Ranking minibinder mutants against a TNase-like protein

The target is a TNase-like domain-containing protein from Alphaproteobacteria.

Target sequence: MPAIAAKPRCSAIDGDTLRCGRERIRLIGIDAPEMPGHCRPGRLCAVGDPFASRDSLANALFAPIVIERVGRDRYGRTLAFVSAGGEDLSCVQLRRGQARYRPDWDVGNRVGRCQGR

Starting binder sequence: DMFLTEEDINKAYALYDKGDMKGLDAFIDSLSKEDLEKAARQFTRVAKMGSDAAAEIARRVKKKLAQ

In silico complex, binder last:
Amino acid sequence: MPAIAAKPRCSAIDGDTLRCGRERIRLIGIDAPEMPGHCRPGRLCAVGDPFASRDSLANALFAPIVIERVGRDRYGRTLAFVSAGGEDLSCVQLRRGQARYRPDWDVGNRVGRCQGR
Amino acid sequence: DMFLTEEDINKAYALYDKGDMKGLDAFIDSLSKEDLEKAARQFTRVAKMGSDAAAEIARRVKKKLAQ
């Protein structure tokens, strides 16, 4: 990681997951295409270009990053709303067509409100 | 205001992680009805993303709400 004075300390792992230092952060309410070989049998995985989805998320990262943590999963990931420059990143991914909306994962129904608006 | 505070979320998970179910139930009992409703919705949704801890917390919160 470069020196941090003006840059976010997070990077995109894929289109719905960030790594911020030791913390993995899973964006609320969306499901992005999985990287090759990462869609396990029996899992319903989002369709689309996983590299474009990851790059879209990476390009949306800039300082300041605001993280609102609302839970964690069994894999040790933080479940959170994340915004960059005041714009929620789940909403960015949906607006750019880079993730699919999952209403059953939308804690507080907040992400659904940004669609079509 | 639609979610429990991060402090309350962390306390529930910490009690679950220690296996302190009596402490978890006492914490749940201390929540207002409004906070219990928030917790039920929040932990139910978090559980759908693959959290056994959230599922158990949600179950106990819902049990309290039904009393």

All structures and binding outcomes here are computed predictions, not measurements.

Is V46Q in the binder a gain-of-affinity replacement?

Result: No, it reduces predicted affinity. Val46, in the binder's third helix, rests against target Gly71 and Leu79. With glutamine there, no reliable bound arrangement emerges, which suggests that a longer, polar side chain suits this nonpolar contact poorly. The starting binder remains the parent sequence.

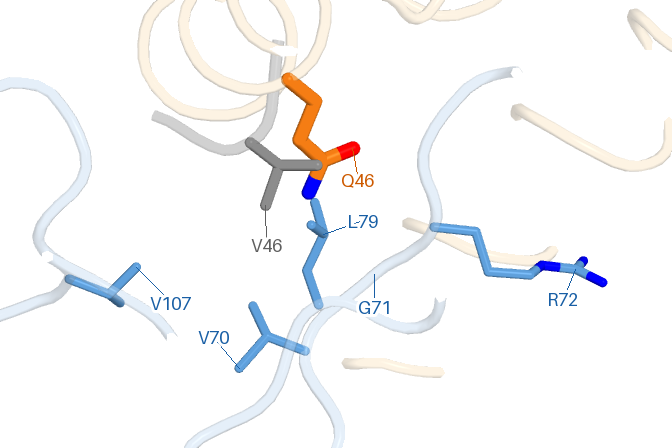
V46Q is shown with the old side chain in gray, the new one in orange, and target residues including Gly71 and Leu79 in blue. Here and below, any dashes link polar atoms that lie close in one sampled model; the text goes by what most predictions agree on, which may be fewer bonds.

Does E6P reduce the binder's affinity for the target?

Result: Yes, modelled affinity decreases. Glu6, in the binder's first helix, lies against target Arg69, whereas the mutant cannot be placed with confidence. Proline removes an acidic side chain from beside the arginine and may also disturb the helix.

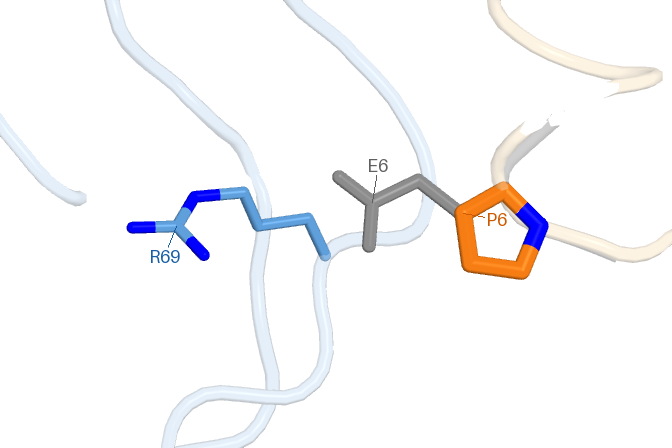
E6P is overlaid on the parent's bound position beside target Arg69.

I need a binder at least as good as the parent sequence. Does the R45L mutant clear that bar?

Result: Yes, and it is predicted to surpass it by far. Arg45, in the binder's third helix, touches target Val107 and hydrogen-bonds to Asn109 and the backbone of Pro103 and Asp106. Leucine instead nestles against target Ile28, Trp105, Asp106 and Val107. Binder Arg41 also gains contact with target Val107, and binder Gln42 and Val46 with target Val70, while contacts with target Gly108 and Asp104 lapse. Burying nonpolar surface appears to be worth more here than the hydrogen bonds. R45L joins the parent sequence.

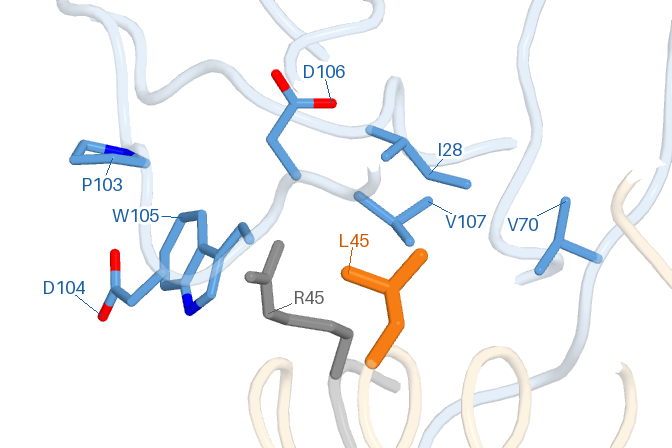
R45L is shown with target Ile28, Pro103, Trp105, Asp106 and Val107.

For binding to the target, is the E6W mutant an upgrade or a downgrade?

Result: A predicted downgrade. Binder Glu6 touches target Arg69, while tryptophan reaches Gly71, Arg72 and Thr78 instead. Meanwhile binder Ile9, Tyr13 and Leu45 lose touch with target Val70, Gly71 and Asp106, respectively. The bulky ring seems to win its contacts at the expense of others.

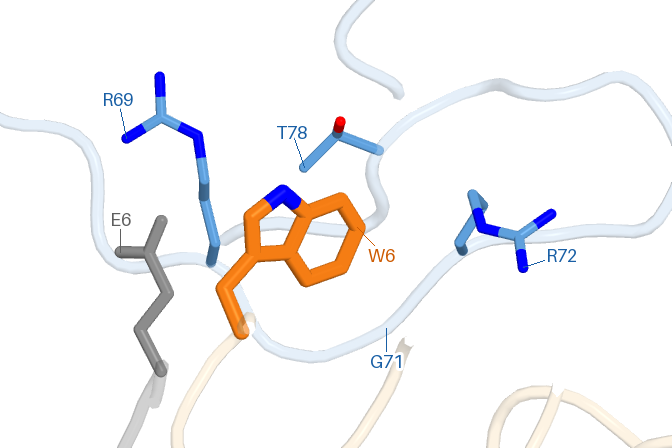
E6W is shown with target Arg69, Gly71, Arg72 and Thr78.

What is the predicted binding consequence of G50D?

Result: Decline. The drop is large. Gly50, in the loop after the binder's third helix, forms a backbone-to-backbone hydrogen bond with target Arg74, and the mutant has no dependable placement. Glycine permits backbone angles that other residues resist, and this loop may need them.

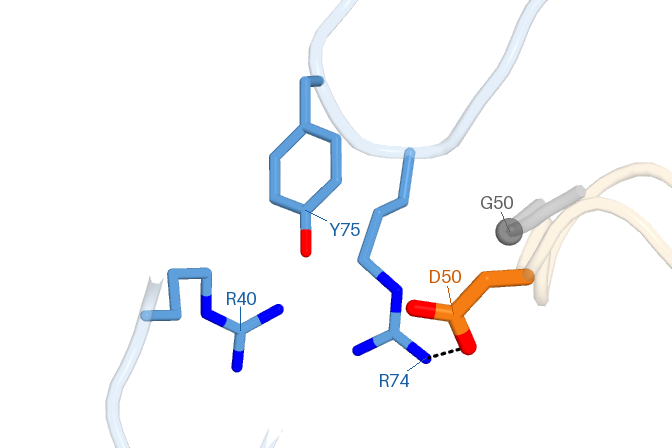
G50D is shown with target Arg40, Arg74 and Tyr75.

Is G50N a gain-of-affinity replacement?

Result: No, it sharply reduces computed affinity. Where binder Gly50 bonds to the backbone of target Arg74, asparagine leaves the complex uncertain. Since a neutral residue also fares badly, the likelier problem is the added side chain itself rather than charge.

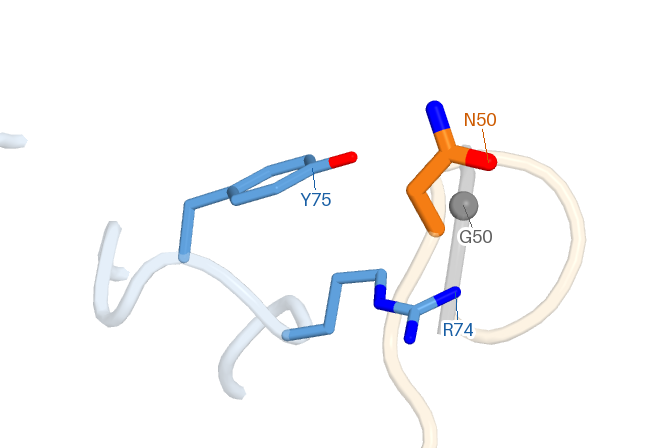
G50N is shown with target Arg74 and Tyr75.

Does F3W reduce the binder's affinity for the target?

Result: Yes, predicted affinity falls steeply. Phe3, in the binder's opening loop, sits against target Val70, Phe81 and Val107. Tryptophan is also aromatic, yet gives no convincing complex, so its larger ring may not fit this hydrophobic patch.

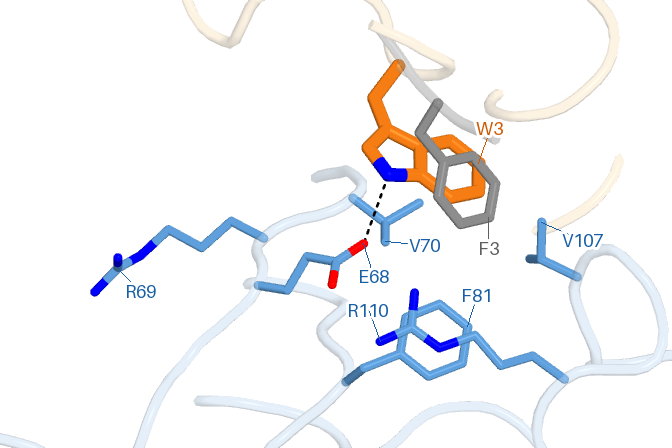
F3W is shown with target Val70, Phe81, Val107 and Arg110.

Is the Q42F mutant at least as good a binder as the parent sequence?

Result: No, it is expected to fall far short. Gln42, in the binder's third helix, both touches target Val70 and hydrogen-bonds to its backbone. Phenylalanine cannot make that bond and adds bulk, either of which could explain why the mutant's position is unresolved.

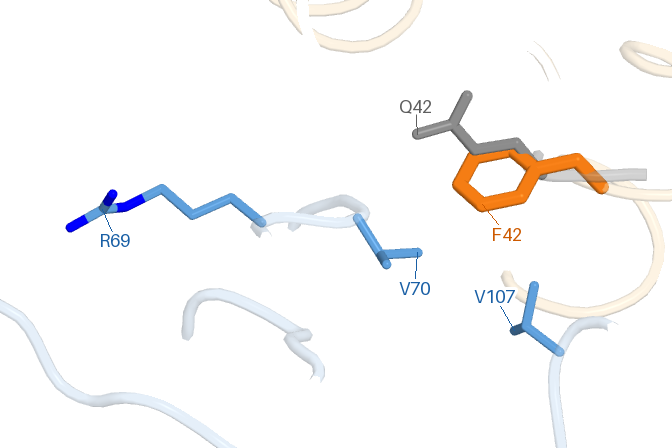
Q42F is shown with target Arg69, Val70 and Val107.

For binding to the target, is the Y13F mutant an upgrade or a downgrade?

Result: A predicted upgrade. Tyr13, in the binder's first helix, meets target Gly71 and Arg72 and hydrogen-bonds to the Arg72 backbone. Phenylalanine, lacking the hydroxyl, keeps only the packing against Arg72. Binder Ser51 also loses its bond to that backbone, and binder Ile9 loosens from target Val70. These losses do not explain the gain. Y13F is carried forward alongside R45L.

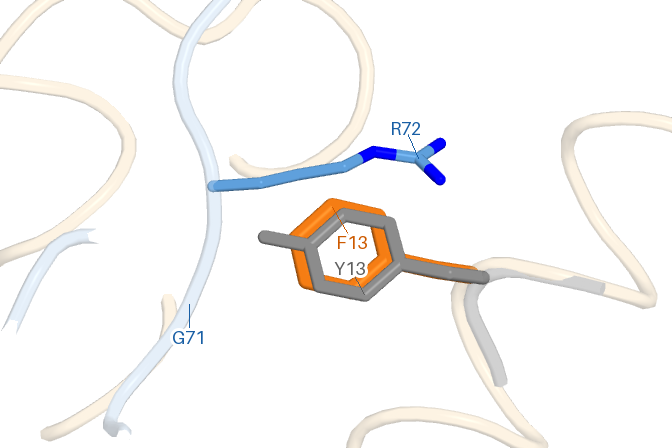
Y13F is shown with target Gly71 and Arg72.

Which word describes the modelled binding consequence of M49Q?

Result: Decline. It is a steep one. Met49, in the binder's third helix, fits against target Arg26, Ile28, Leu79 and Trp105. Glutamine is similar in length but yields no trustworthy arrangement, probably because its polar amide is a poor match for this largely hydrophobic site.

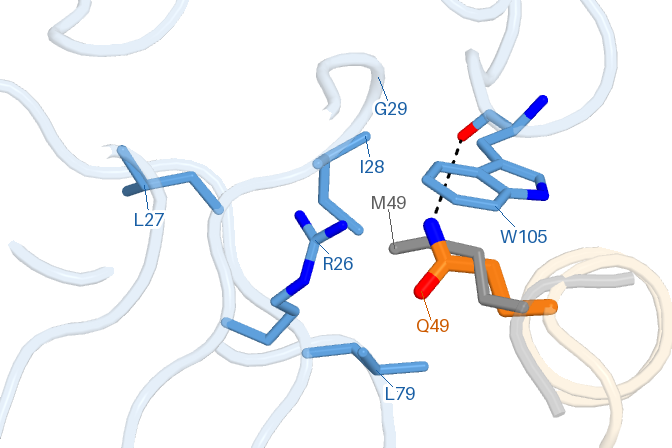
M49Q is shown with target Arg26, Ile28, Leu79 and Trp105.

Is S51P a gain-of-affinity replacement?

Result: No, it greatly reduces expected affinity. Binder Ser51 only grazes target Arg72, Asp73 and Arg74, yet the mutant has no clear binding position. Proline's rigid backbone may distort the loop that presents binder Gly50 to the target.

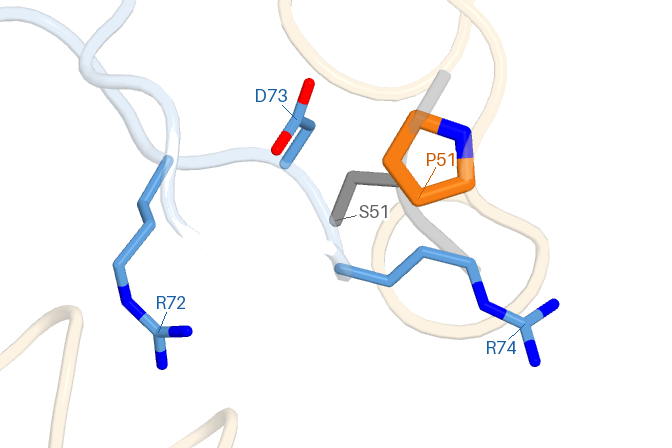
S51P is shown with target Arg72, Asp73 and Arg74.

Does D52S reduce the binder's affinity for the target?

Result: Yes, computed affinity decreases. Neither aspartate nor serine at this position in the binder's fourth helix makes a lasting contact with the target, so the contacts do not account for the difference.

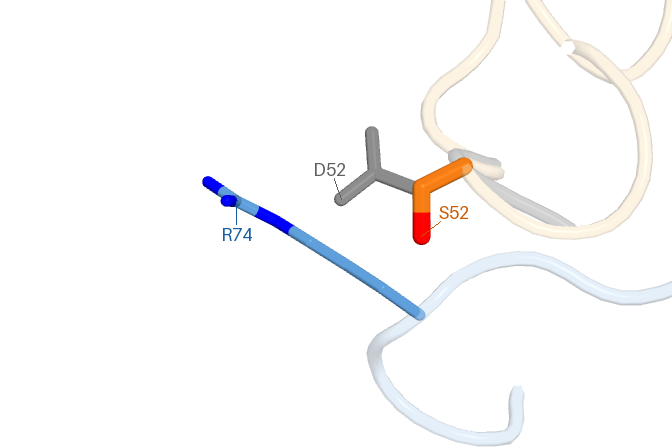
D52S is shown with target Arg74.

With the parent sequence as the bar for binding, does the I9L mutant clear it?

Result: Yes, and it is predicted to surpass it. Ile9, in the binder's first helix, merely brushes target Val70 and Gly71, whereas leucine settles against both. The side chains are equal in size and both hydrophobic, so the benefit probably comes from shape, with leucine branching farther from the backbone. I9L joins Y13F and R45L in the parent sequence.

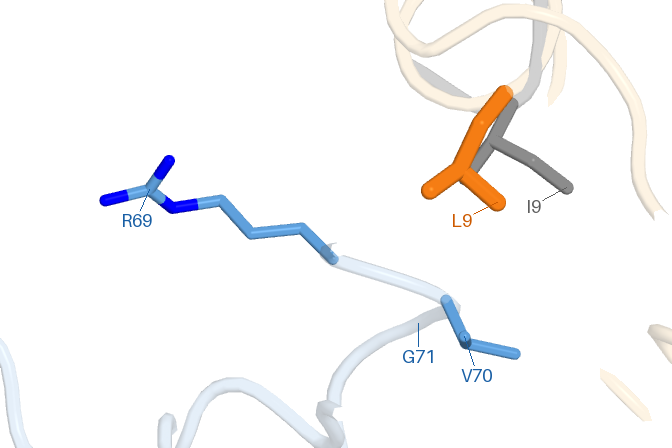
I9L is shown with target Arg69, Val70 and Gly71.

For binding to the target, is the M49E mutant an upgrade or a downgrade?

Result: A large predicted downgrade. Binder Met49 contacts target Arg26, Ile28, Leu79 and Trp105, but glutamate retains only Leu79. Binder Leu45 also parts from target Ile28 and Trp105, and binder Arg41 from target Val107. As with glutamine, a polar group seems unwelcome here, even with target Arg26 nearby to offer an opposite charge.

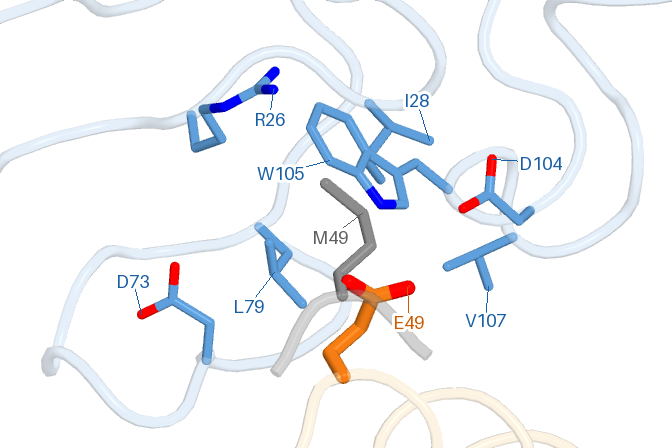
M49E is shown with target Arg26, Ile28, Leu79 and Trp105.

What is the expected binding consequence of S51D?

Result: Decline. The loss is large. Binder Ser51 lightly skirts target Arg72, Asp73 and Arg74, while aspartate leaves the binding arrangement in doubt despite the neighboring arginines. Taken with S51P, this suggests that the loop has little tolerance for changes in shape.

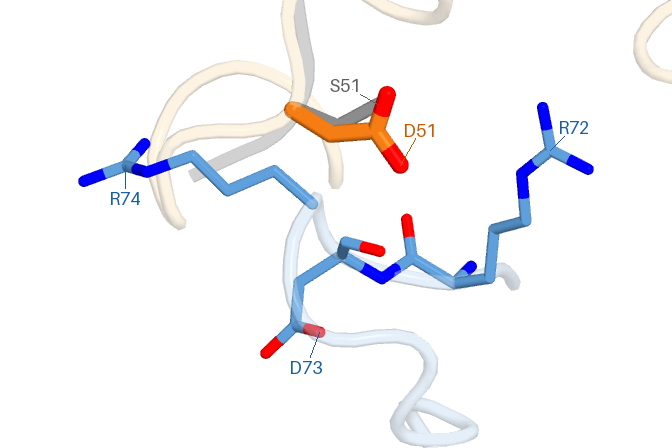
S51D is overlaid on the parent's bound position beside target Arg72, Asp73 and Arg74.

Is L45V a gain-of-affinity replacement?

Result: No, it strongly reduces predicted affinity. In the parent, binder Leu45 lies against target Ile28, Trp105 and Asp106, whereas valine meets Trp105 and Val107. Binder Arg41 loses its packing with target Val107, as do binder Gln42 and Val46 with target Val70. Being hydrophobic is apparently not enough, and valine may be too short to reach Ile28.

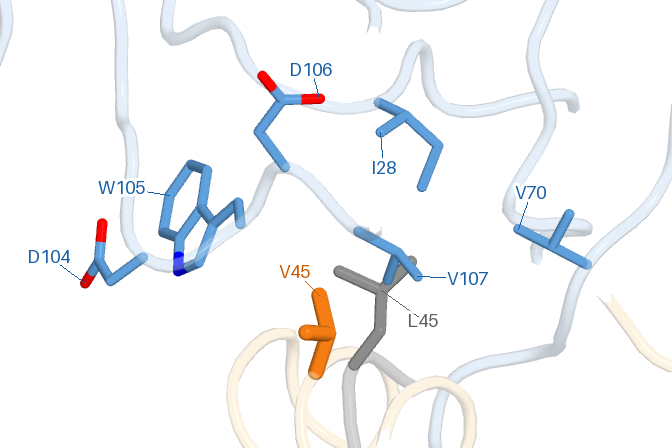
L45V is shown with target Ile28, Trp105, Asp106 and Val107.

Does L9D reduce the binder's affinity for the target?

Result: Yes, modelled affinity drops sharply. Binder Leu9 covers target Val70 and Gly71, and with aspartate no reliable complex is found. A short, charged side chain would probably have to shed water against this nonpolar surface with little in return.

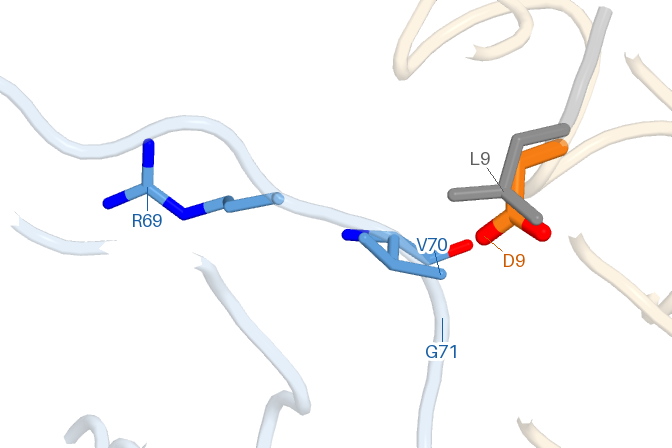
L9D is shown with target Arg69, Val70 and Gly71.

The best design of the series is I9L+Y13F+R45L, which is predicted to bind far better than the starting binder and has a confidently modelled interface.

Final binder sequence: DMFLTEEDLNKAFALYDKGDMKGLDAFIDSLSKEDLEKAARQFTLVAKMGSDAAAEIARRVKKKLAQ

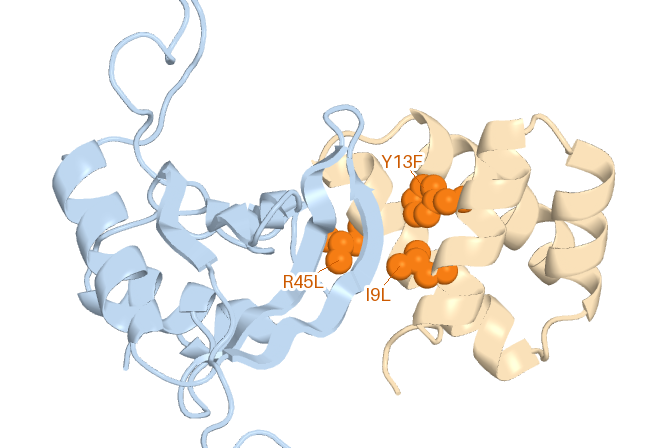
The whole final complex has the target in pale blue, the binder in pale orange, and the side chains that differ from the start as orange spheres.

The predictions favor a binder that covers this target's nonpolar surfaces with side chains of well-matched size. Binder Leu45 and Met49 supply hydrophobic reach toward target Ile28 and Trp105. Binder Leu9 and Val46 cover the target strand at Val70 and Gly71, and binder Phe3 lays a compact aromatic ring against target Val70, Phe81 and Val107. Beside target Arg72, phenylalanine is preferred to tyrosine at binder position 13.

They also favor keeping the polar links around that core: binder Gln42 to the backbone of target Val70, and binder Gly50 to the backbone of target Arg74. Binder Asp17 forms a salt bridge with target Arg72, though no mutant tests its worth, and binder Glu6, Ser51 and Asp52 outrank the alternatives tried. In the binder, the predictions argue against polar or charged residues at 9, 46 and 49, arginine or the shorter valine at 45, added aromatic bulk at 3, 6 and 42, proline at 6, and changes to the loop at 50 and 51.